Scientist: The target is a Fis family transcriptional regulator from Burkholderiaceae.

Target sequence: MSSRRGGARVSRPRKPLTKAMLLPMDQASVRQQSLNFHLALVACRDGHGNGHLFNELMRTVYLAWFLQQDGFGSEPVGRFKAAEIAVEAALELAHAANEWVLAEDAVPVFESLLALHDAQLATVPLHKIISAEHRLRQFLGGTASSPVPDVDPDGMA

Starting minibinder: MSRRALMEKYENLARPGRPRSYFHAQVEALELALDRAERLGDEADPEEVELLLEKGERLLEFAEEHGLEDDPAFKRLKRIVRRMRRRRQ

Predicted starting complex, target first:
Amino acid sequence: MSSRRGGARVSRPRKPLTKAMLLPMDQASVRQQSLNFHLALVACRDGHGNGHLFNELMRTVYLAWFLQQDGFGSEPVGRFKAAEIAVEAALELAHAANEWVLAEDAVPVFESLLALHDAQLATVPLHKIISAEHRLRQFLGGTASSPVPDVDPDGMA
Amino acid sequence: MSRRALMEKYENLARPGRPRSYFHAQVEALELALDRAERLGDEADPEEVELLLEKGERLLEFAEEHGLEDDPAFKRLKRIVRRMRRRRQ
């Protein structure tokens, strides 16, 4: 749907939406997901990272991106690209030295994207969250290197 | 390893279809949070501590459903959750 030009009705599998799916996720679930991301960031910052925790960070960045593409948020594309660059740098260090560390100067990038995602979880209807998770699975099933478009260096914010 | 390769590896290992790997990954992250909450003591936000303990209890249930009770990580998580639940009484 979101990628279709023209905006007309689309033929897609239908499920009845319940009232619960038209509302944001409940507060306890939102807090748990926020806590998972914040704890992953603290651990990766402090040199206690691992592949699972860096995956948690990258998963959160991409979910935030997909939700922003659906109209929930206004962070510059360059912020998402900076998060990707920071994780790739950490992966290079992990390969070269077996150290899973997020660079200190990348921490504010992830803090910004966490704040975006916290706001999204608090306001976005649950079915949009589920749709963003579906788009993540579609990305992983394909061949693209990133769901976030490259930006011209001159065009980065 | 690329970002895409990272996610391909760990998304599959972190999903419930591989219950032992999923459980270990979730417990590792949770133990860091629980250790921090315990060190903070009375300064920890009680609502956040409750959410951490709820997540721990859900992971213990998951482990029981998948026959992981003999795993050292299960025994360790169970001990931490029980200790922190007693302190909050």

Colleague: All structures and outcomes here are model predictions, untested by experiment.

Scientist: The first mutant combines S2W and Y10H. Binder Ser2 grazes target Leu91, and binder Tyr10 packs against target Gly51, His52 and Asn55. True or false: this costs predicted binding.

Colleague: True, and no reliable pose emerges. Histidine may cover that patch less well than tyrosine, though the bulky tryptophan could also be responsible.

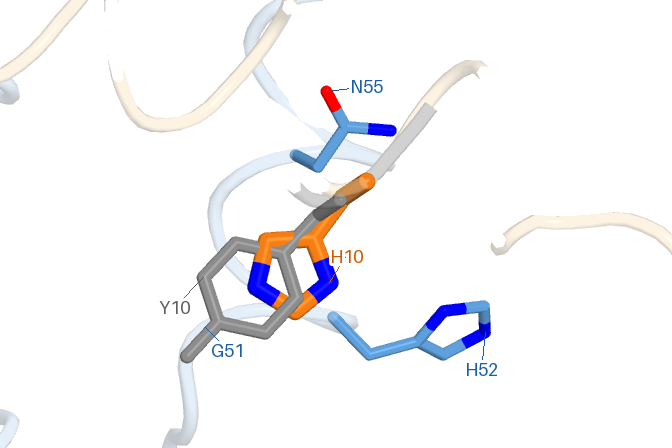
Y10H beside target Gly51, His52 and Asn55, with the old side chain gray, the new orange and target residues blue. Here and below, any dashes link polar atoms that lie close in one sampled model; only those that persist from model to model count as bonds in the text.

Scientist: Do M1Y and S2V tend to improve or spoil binding? Binder Met1 and Ser2 brush target Leu91, and Met1 also target Trp100.

Colleague: Seemingly neither, in the predictions. These peripheral positions may matter little, but the pose is uncertain, so the parent sequence stays.

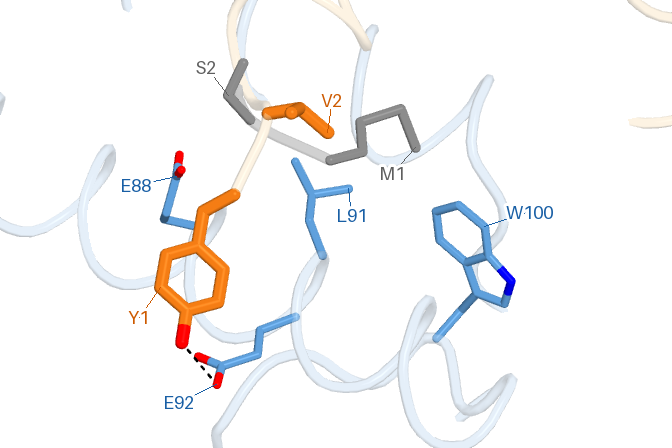
M1Y and S2V near target Glu88, Leu91, Glu92 and Trp100.

Scientist: Binder Glu8 skims target Leu140. Binder Glu11, in the loop after helix 1, hydrogen-bonds to target Asn55, salt-bridges target Arg59 and packs on both and Leu140. Say whether E8L with E11G raises predicted binding.

Colleague: It does, greatly, and both mutations enter the parent sequence. Binder Leu8 still only skims Leu140, while Gly11 bonds to target Asn55 through its backbone. Binder Ser21 and Tyr22 gain hydrogen bonds to target His52, binder Leu6 reaches target Trp100, and binder Arg15 no longer sits near the like-charged target Arg59. Glycine's flexibility may let the binder settle better, although neither mutation is tested alone.

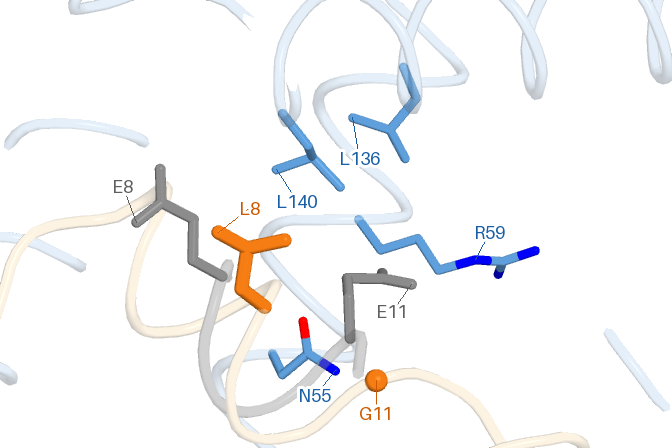
E8L and E11G near target Asn55, Arg59, Leu136 and Leu140.

Scientist: Binder Met7 nestles among target Met58, Arg59, Tyr62, Leu136 and Leu140, and binder Ala29 meets target Leu53. Is it true that M7Q with A29V leaves binding unaffected?

Colleague: No, predicted binding drops sharply, with no dependable pose. A polar amide probably suits that largely greasy pocket poorly, and valine may crowd helix 2.

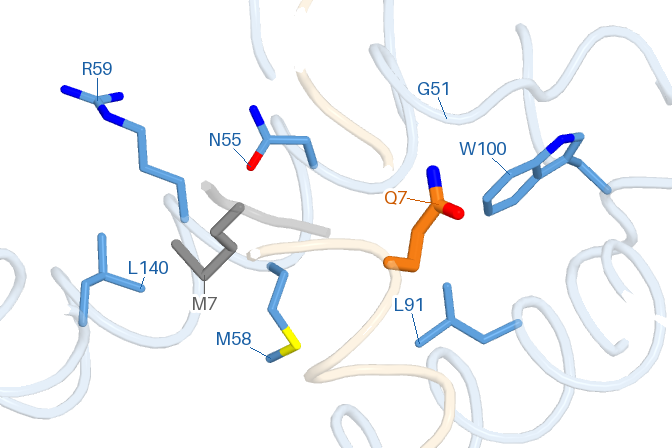
M7Q, laid onto the parent's pose, near target Met58, Arg59 and Leu140.

Scientist: Binder Arg3 salt-bridges target Glu84 and Glu88, hydrogen-bonds to target Tyr62 and the Ser145 backbone, and packs on Met58 and Val87. Binder Arg58 rests on target Gln32. Is binding worse or better with R3K and R58V?

Colleague: Much worse, as modelled, and the placement is uncertain. Lysine keeps the charge but probably cannot reproduce arginine's spread of hydrogen bonds. Valine's share is unknown.

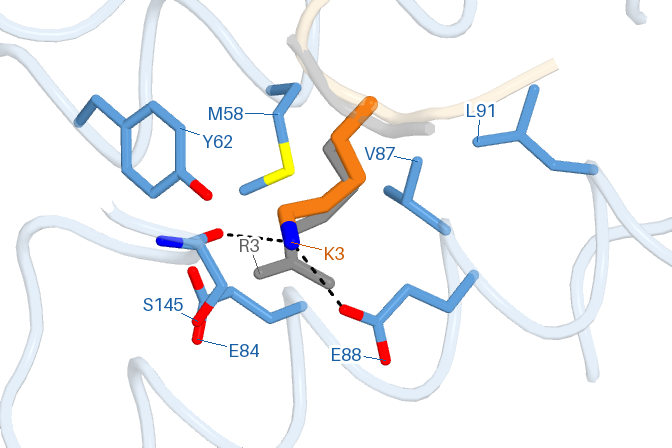
R3K near target Tyr62, Glu84, Glu88 and Ser145.

Scientist: Would S2N and R3F, replacing the binder's lightly touching Ser2 and that same arginine, bind any differently from the parent sequence?

Colleague: Yes, far more weakly by prediction. Binder Asn2 still grazes target Leu91. Binder Phe3 packs on target Tyr62, Glu84, Val87 and Glu88 but forms no salt bridges or hydrogen bonds, and binder Leu6 and Met7 lose some packing. Bulk alone apparently cannot satisfy this acidic site.

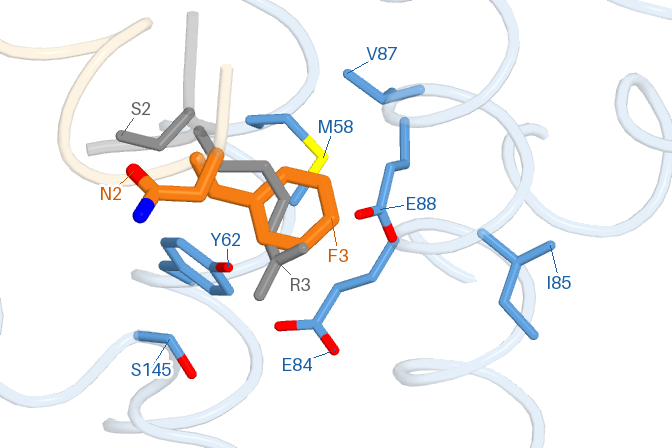
S2N and R3F near target Tyr62, Glu84, Val87 and Glu88.

Scientist: Binder Leu6 lies against target Gly51, Phe54, Asn55, Leu91 and Trp100, and binder Leu52 against target Leu35 and Leu39. True or false: L6M with L52P sacrifices binding.

Colleague: True, the predicted loss is large, and no convincing pose appears. Proline probably disrupts helix 3, so this says little about methionine itself.

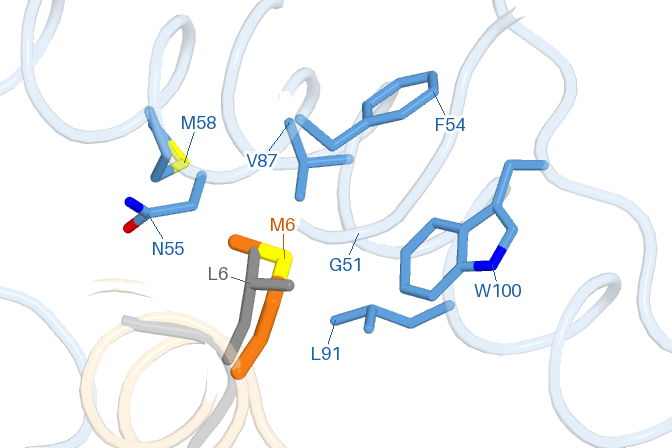
L6M near target Phe54, Leu91 and Trp100.

Scientist: Binder Arg18 brushes target His52, and binder Ser21 hydrogen-bonds to it. Do R18L and S21N tend to help or harm binding?

Colleague: They harm it badly in the model, leaving the pose unresolved. Serine's short hydroxyl may fit where asparagine cannot, but leucine could also unsettle the preceding loop.

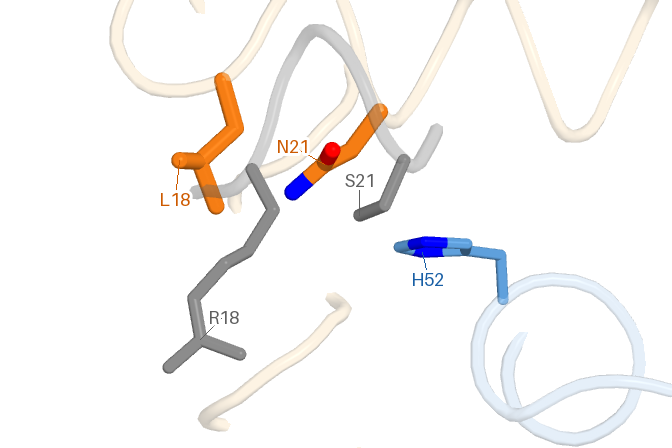
R18L and S21N beside target His52.

Scientist: Say whether M7K with Y10A raises binding. They replace binder Met7 in its hydrophobic pocket and binder Tyr10 over target Gly51, His52 and Asn55.

Colleague: It doesn't; predicted binding falls steeply, without a trustworthy pose. Lysine would bury a charge near target Arg59, and alanine removes a broad ring, both plausible costs.

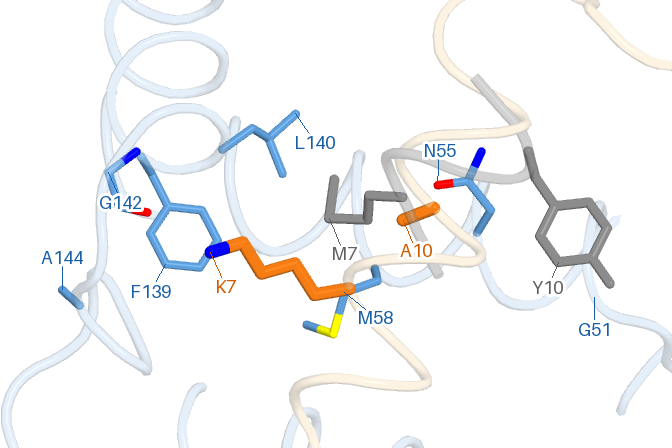
M7K and Y10A, laid onto the parent's pose, near target Gly51, Asn55, Met58 and Leu140.

Scientist: Binder Leu13, in a loop, and Arg87, in helix 4, make no lasting target contact. Is it true that L13P with R87E leaves binding unaffected?

Colleague: No, predicted binding rises greatly, and both join the parent sequence. Binder Pro13 and Asn12 now pack on target Arg59, while binder Glu87 makes no steady contact. Proline may stiffen the loop in a useful shape, though the charge reversal could contribute indirectly.

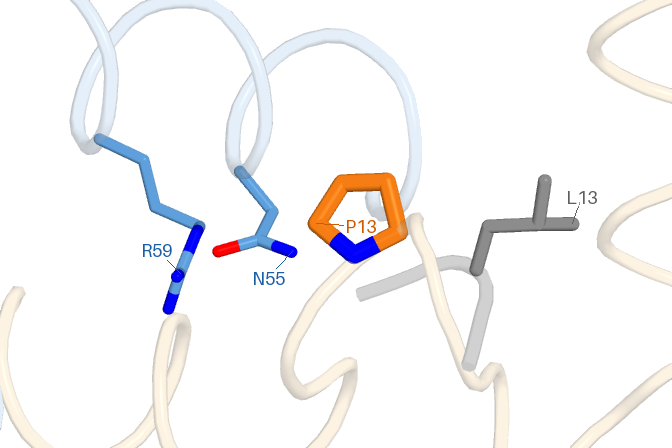
L13P near target Asn55 and Arg59.

Scientist: Is binding worse or better with G11D and P13L? Binder Gly11 bonds to target Asn55 through its backbone, and binder Pro13 leans on target Arg59.

Colleague: Far worse, the model says. Binder Asp11 hardly reaches Asn55, and Leu13 packs on target Arg137 instead. Binder Asn12 leaves Arg59, and binder Arg4 loses hydrogen bonds to the target's Phe139 and Leu140 backbone. A reshaped loop may be shifting helix 1.

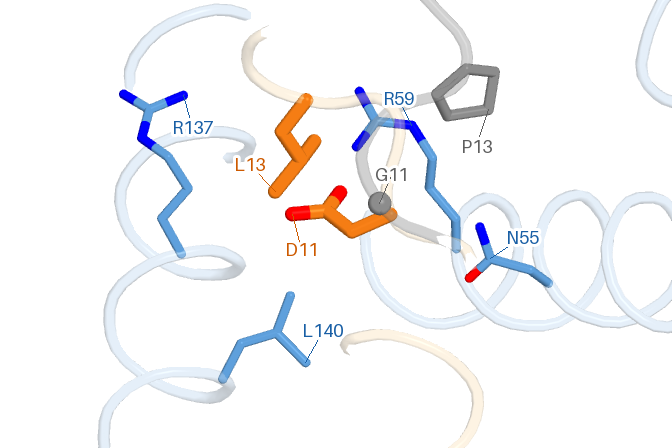
G11D and P13L, with the parent laid onto the new pose, near target Asn55, Arg59, Arg137 and Leu140.

Scientist: Would L6H and N12Y change binding? Binder Leu6 fills the patch around target Phe54, Leu91 and Trp100, and binder Asn12 touches target Arg59.

Colleague: Yes, it is expected to be much weaker. Neither new residue holds a steady contact, and binder Met1 and Arg3 lose packing. Histidine is probably too polar for that patch, though tyrosine may also disturb the loop.

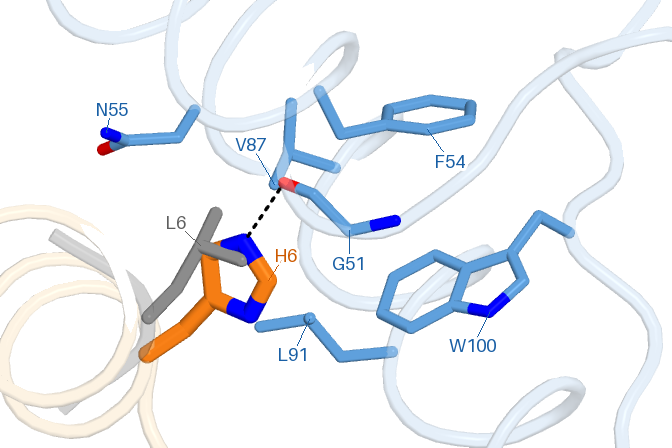
L6H near target Phe54, Leu91 and Trp100.

Scientist: Binder Met1 now packs on target Leu91. Binder Lys55 lies along target Leu35 and Leu39 and hydrogen-bonds to Asn36. True or false: M1E with K55Q costs binding.

Colleague: True, predicted binding falls, and the parent sequence stays. Binder Glu1 merely grazes target Ser145. Binder Gln55 keeps target Leu35 and Asn36 but loses Leu39. A new hydrogen bond from binder Ser2 to target Glu88 apparently cannot offset the lost hydrophobic packing.

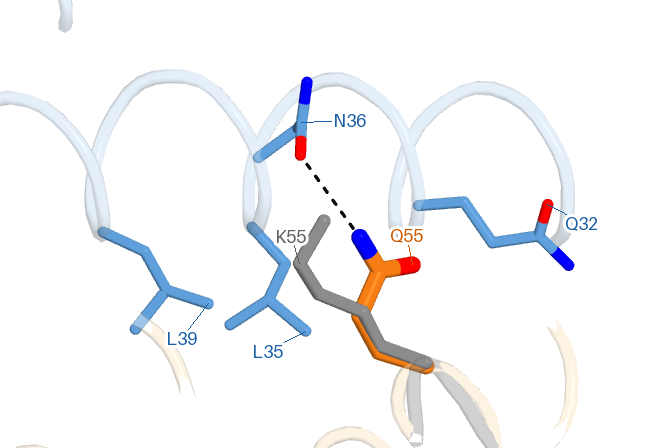
K55Q near target Gln32, Leu35, Asn36 and Leu39.

Scientist: Binder Ser21 hydrogen-bonds to target His52, and binder Arg36 salt-bridges target Asp46 while sitting near target Arg45. Do S21A and R36Y tend to improve or spoil binding?

Colleague: They spoil predicted binding severely. Binder Ala21 only packs on His52, and binder Tyr36 finds no stable partner. The lost polar links probably outweigh any relief from repulsion by Arg45.

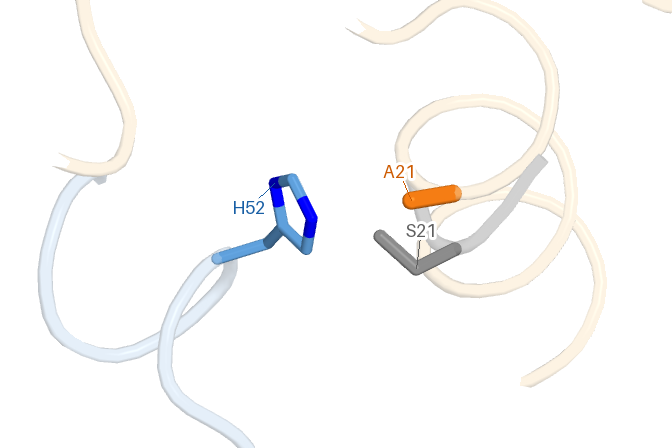
S21A beside target His52.

Scientist: Binder Asn12 rests on target Arg59, and binder Leu32 on target Ala43 and His48. Say whether N12F with L32I raises binding.

Colleague: It doesn't; the computed drop is large. Binder Ile32 keeps the same partners, but Phe12 moves to target Leu136, Arg137 and Leu140. Binder Gln26 loses its hydrogen bond to target Glu56, and binder Arg3 its packing on target Glu88. The ring may pull the loop out of place.

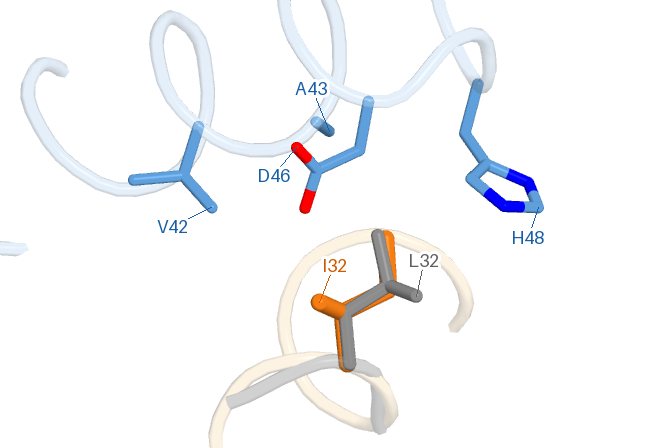
L32I near target Val42, Ala43, Asp46 and His48.

Scientist: Is it true that L6R with M84L leaves binding unaffected? Binder Leu6 occupies its hydrophobic patch, and binder Met84 has no steady contact.

Colleague: No, modelled binding drops heavily. Binder Arg6 salt-bridges target Glu88 and keeps Leu91, but abandons Gly51, Phe54, Asn55 and Trp100. Binder Leu84 stays off the interface. The new charge pair seems poor compensation for that packing.

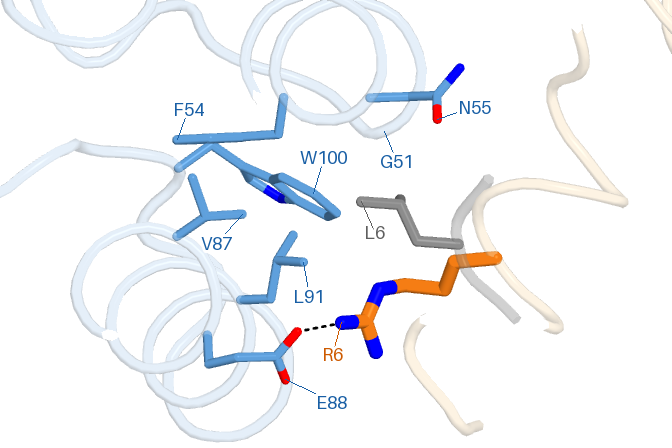
L6R near target Phe54, Glu88, Leu91 and Trp100.

Scientist: Binder Leu8 skims target Leu140, and binder Pro13 packs on target Arg59. Is binding worse or better with L8Q and P13L?

Colleague: Predicted to be much worse. Binder Gln8 gains a hydrogen bond to the Leu140 backbone, but binder Leu13 has no lasting contact. Both mutants that remove this proline fare badly, suggesting it matters, although each carries another mutation.

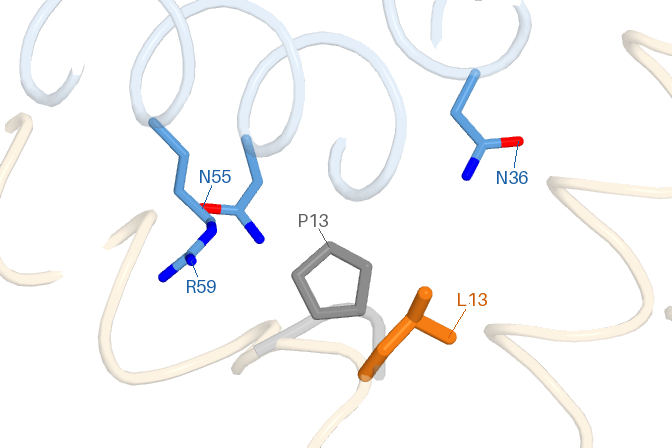
P13L near target Asn36, Asn55 and Arg59.

Scientist: Would R18H and K55E bind any differently from the parent sequence? Binder Arg18 brushes target His52, and binder Lys55 spans target Leu35, Asn36 and Leu39.

Colleague: Yes, far more weakly in the predictions. Binder His18 still brushes His52, but binder Glu55 retains only Leu35, and binder Leu51 and Glu54 lose hydrogen bonds to target Gln32. Like glutamine, glutamate seems to lack lysine's hydrophobic reach, and it also drops the Asn36 bond.

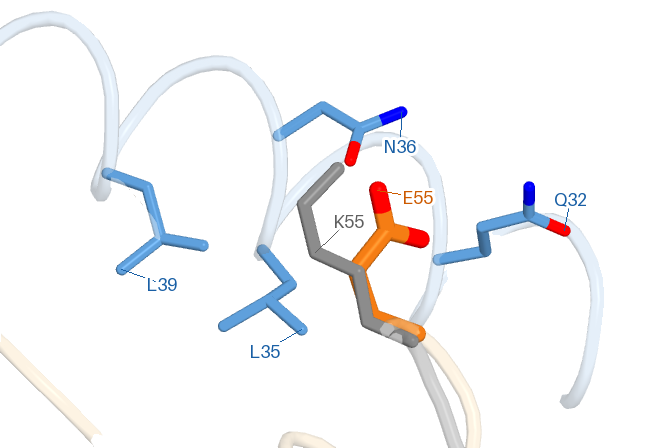
K55E near target Gln32, Leu35, Asn36 and Leu39.

Scientist: Which design is best overall?

Colleague: The one carrying E8L, E11G, L13P and R87E. It is predicted to bind far better than the start, with a confidently modelled interface.

Final sequence: MSRRALMLKYGNPARPGRPRSYFHAQVEALELALDRAERLGDEADPEEVELLLEKGERLLEFAEEHGLEDDPAFKRLKRIVRRMRRERQ

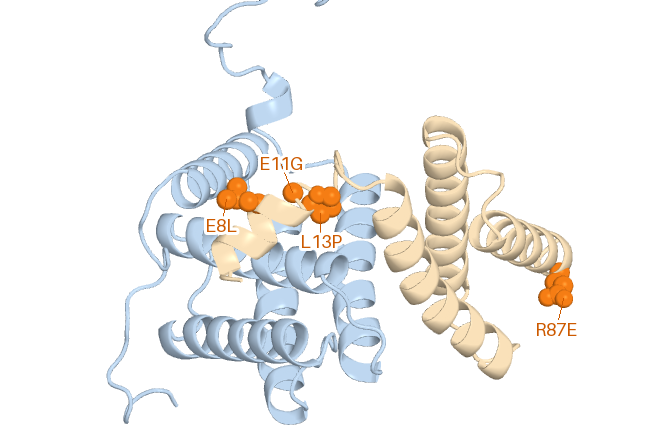
The final complex, with the target pale blue, the binder pale orange and side chains that differ from the start as orange spheres.

Scientist: What does this target want from a binder?

Colleague: Paired mutations blur individual credit, but the predictions favor a firmly anchored helix 1. Binder Arg3 serves target Glu84 and Glu88, and binder Arg4 bonds to the backbone around target Leu140. Hydrophobic Leu6 and Met7 fill the patches around target Phe54 and Met58, while aromatic Tyr10 covers target Gly51 and His52.

In the binder's following loop, they favor Gly11, Asn12 and Pro13 against target Asn55 and Arg59. Beyond it, they favor a small hydroxyl at binder position 21 for target His52, arginine at 36 for target Asp46, and leucine at 52 with lysine at 55 along target Leu35 and Leu39.

They disfavor polar or charged side chains at binder positions 6 and 7, aromatic rings at 12, proline within helix 3, and trading established packing for an isolated hydrogen bond or salt bridge.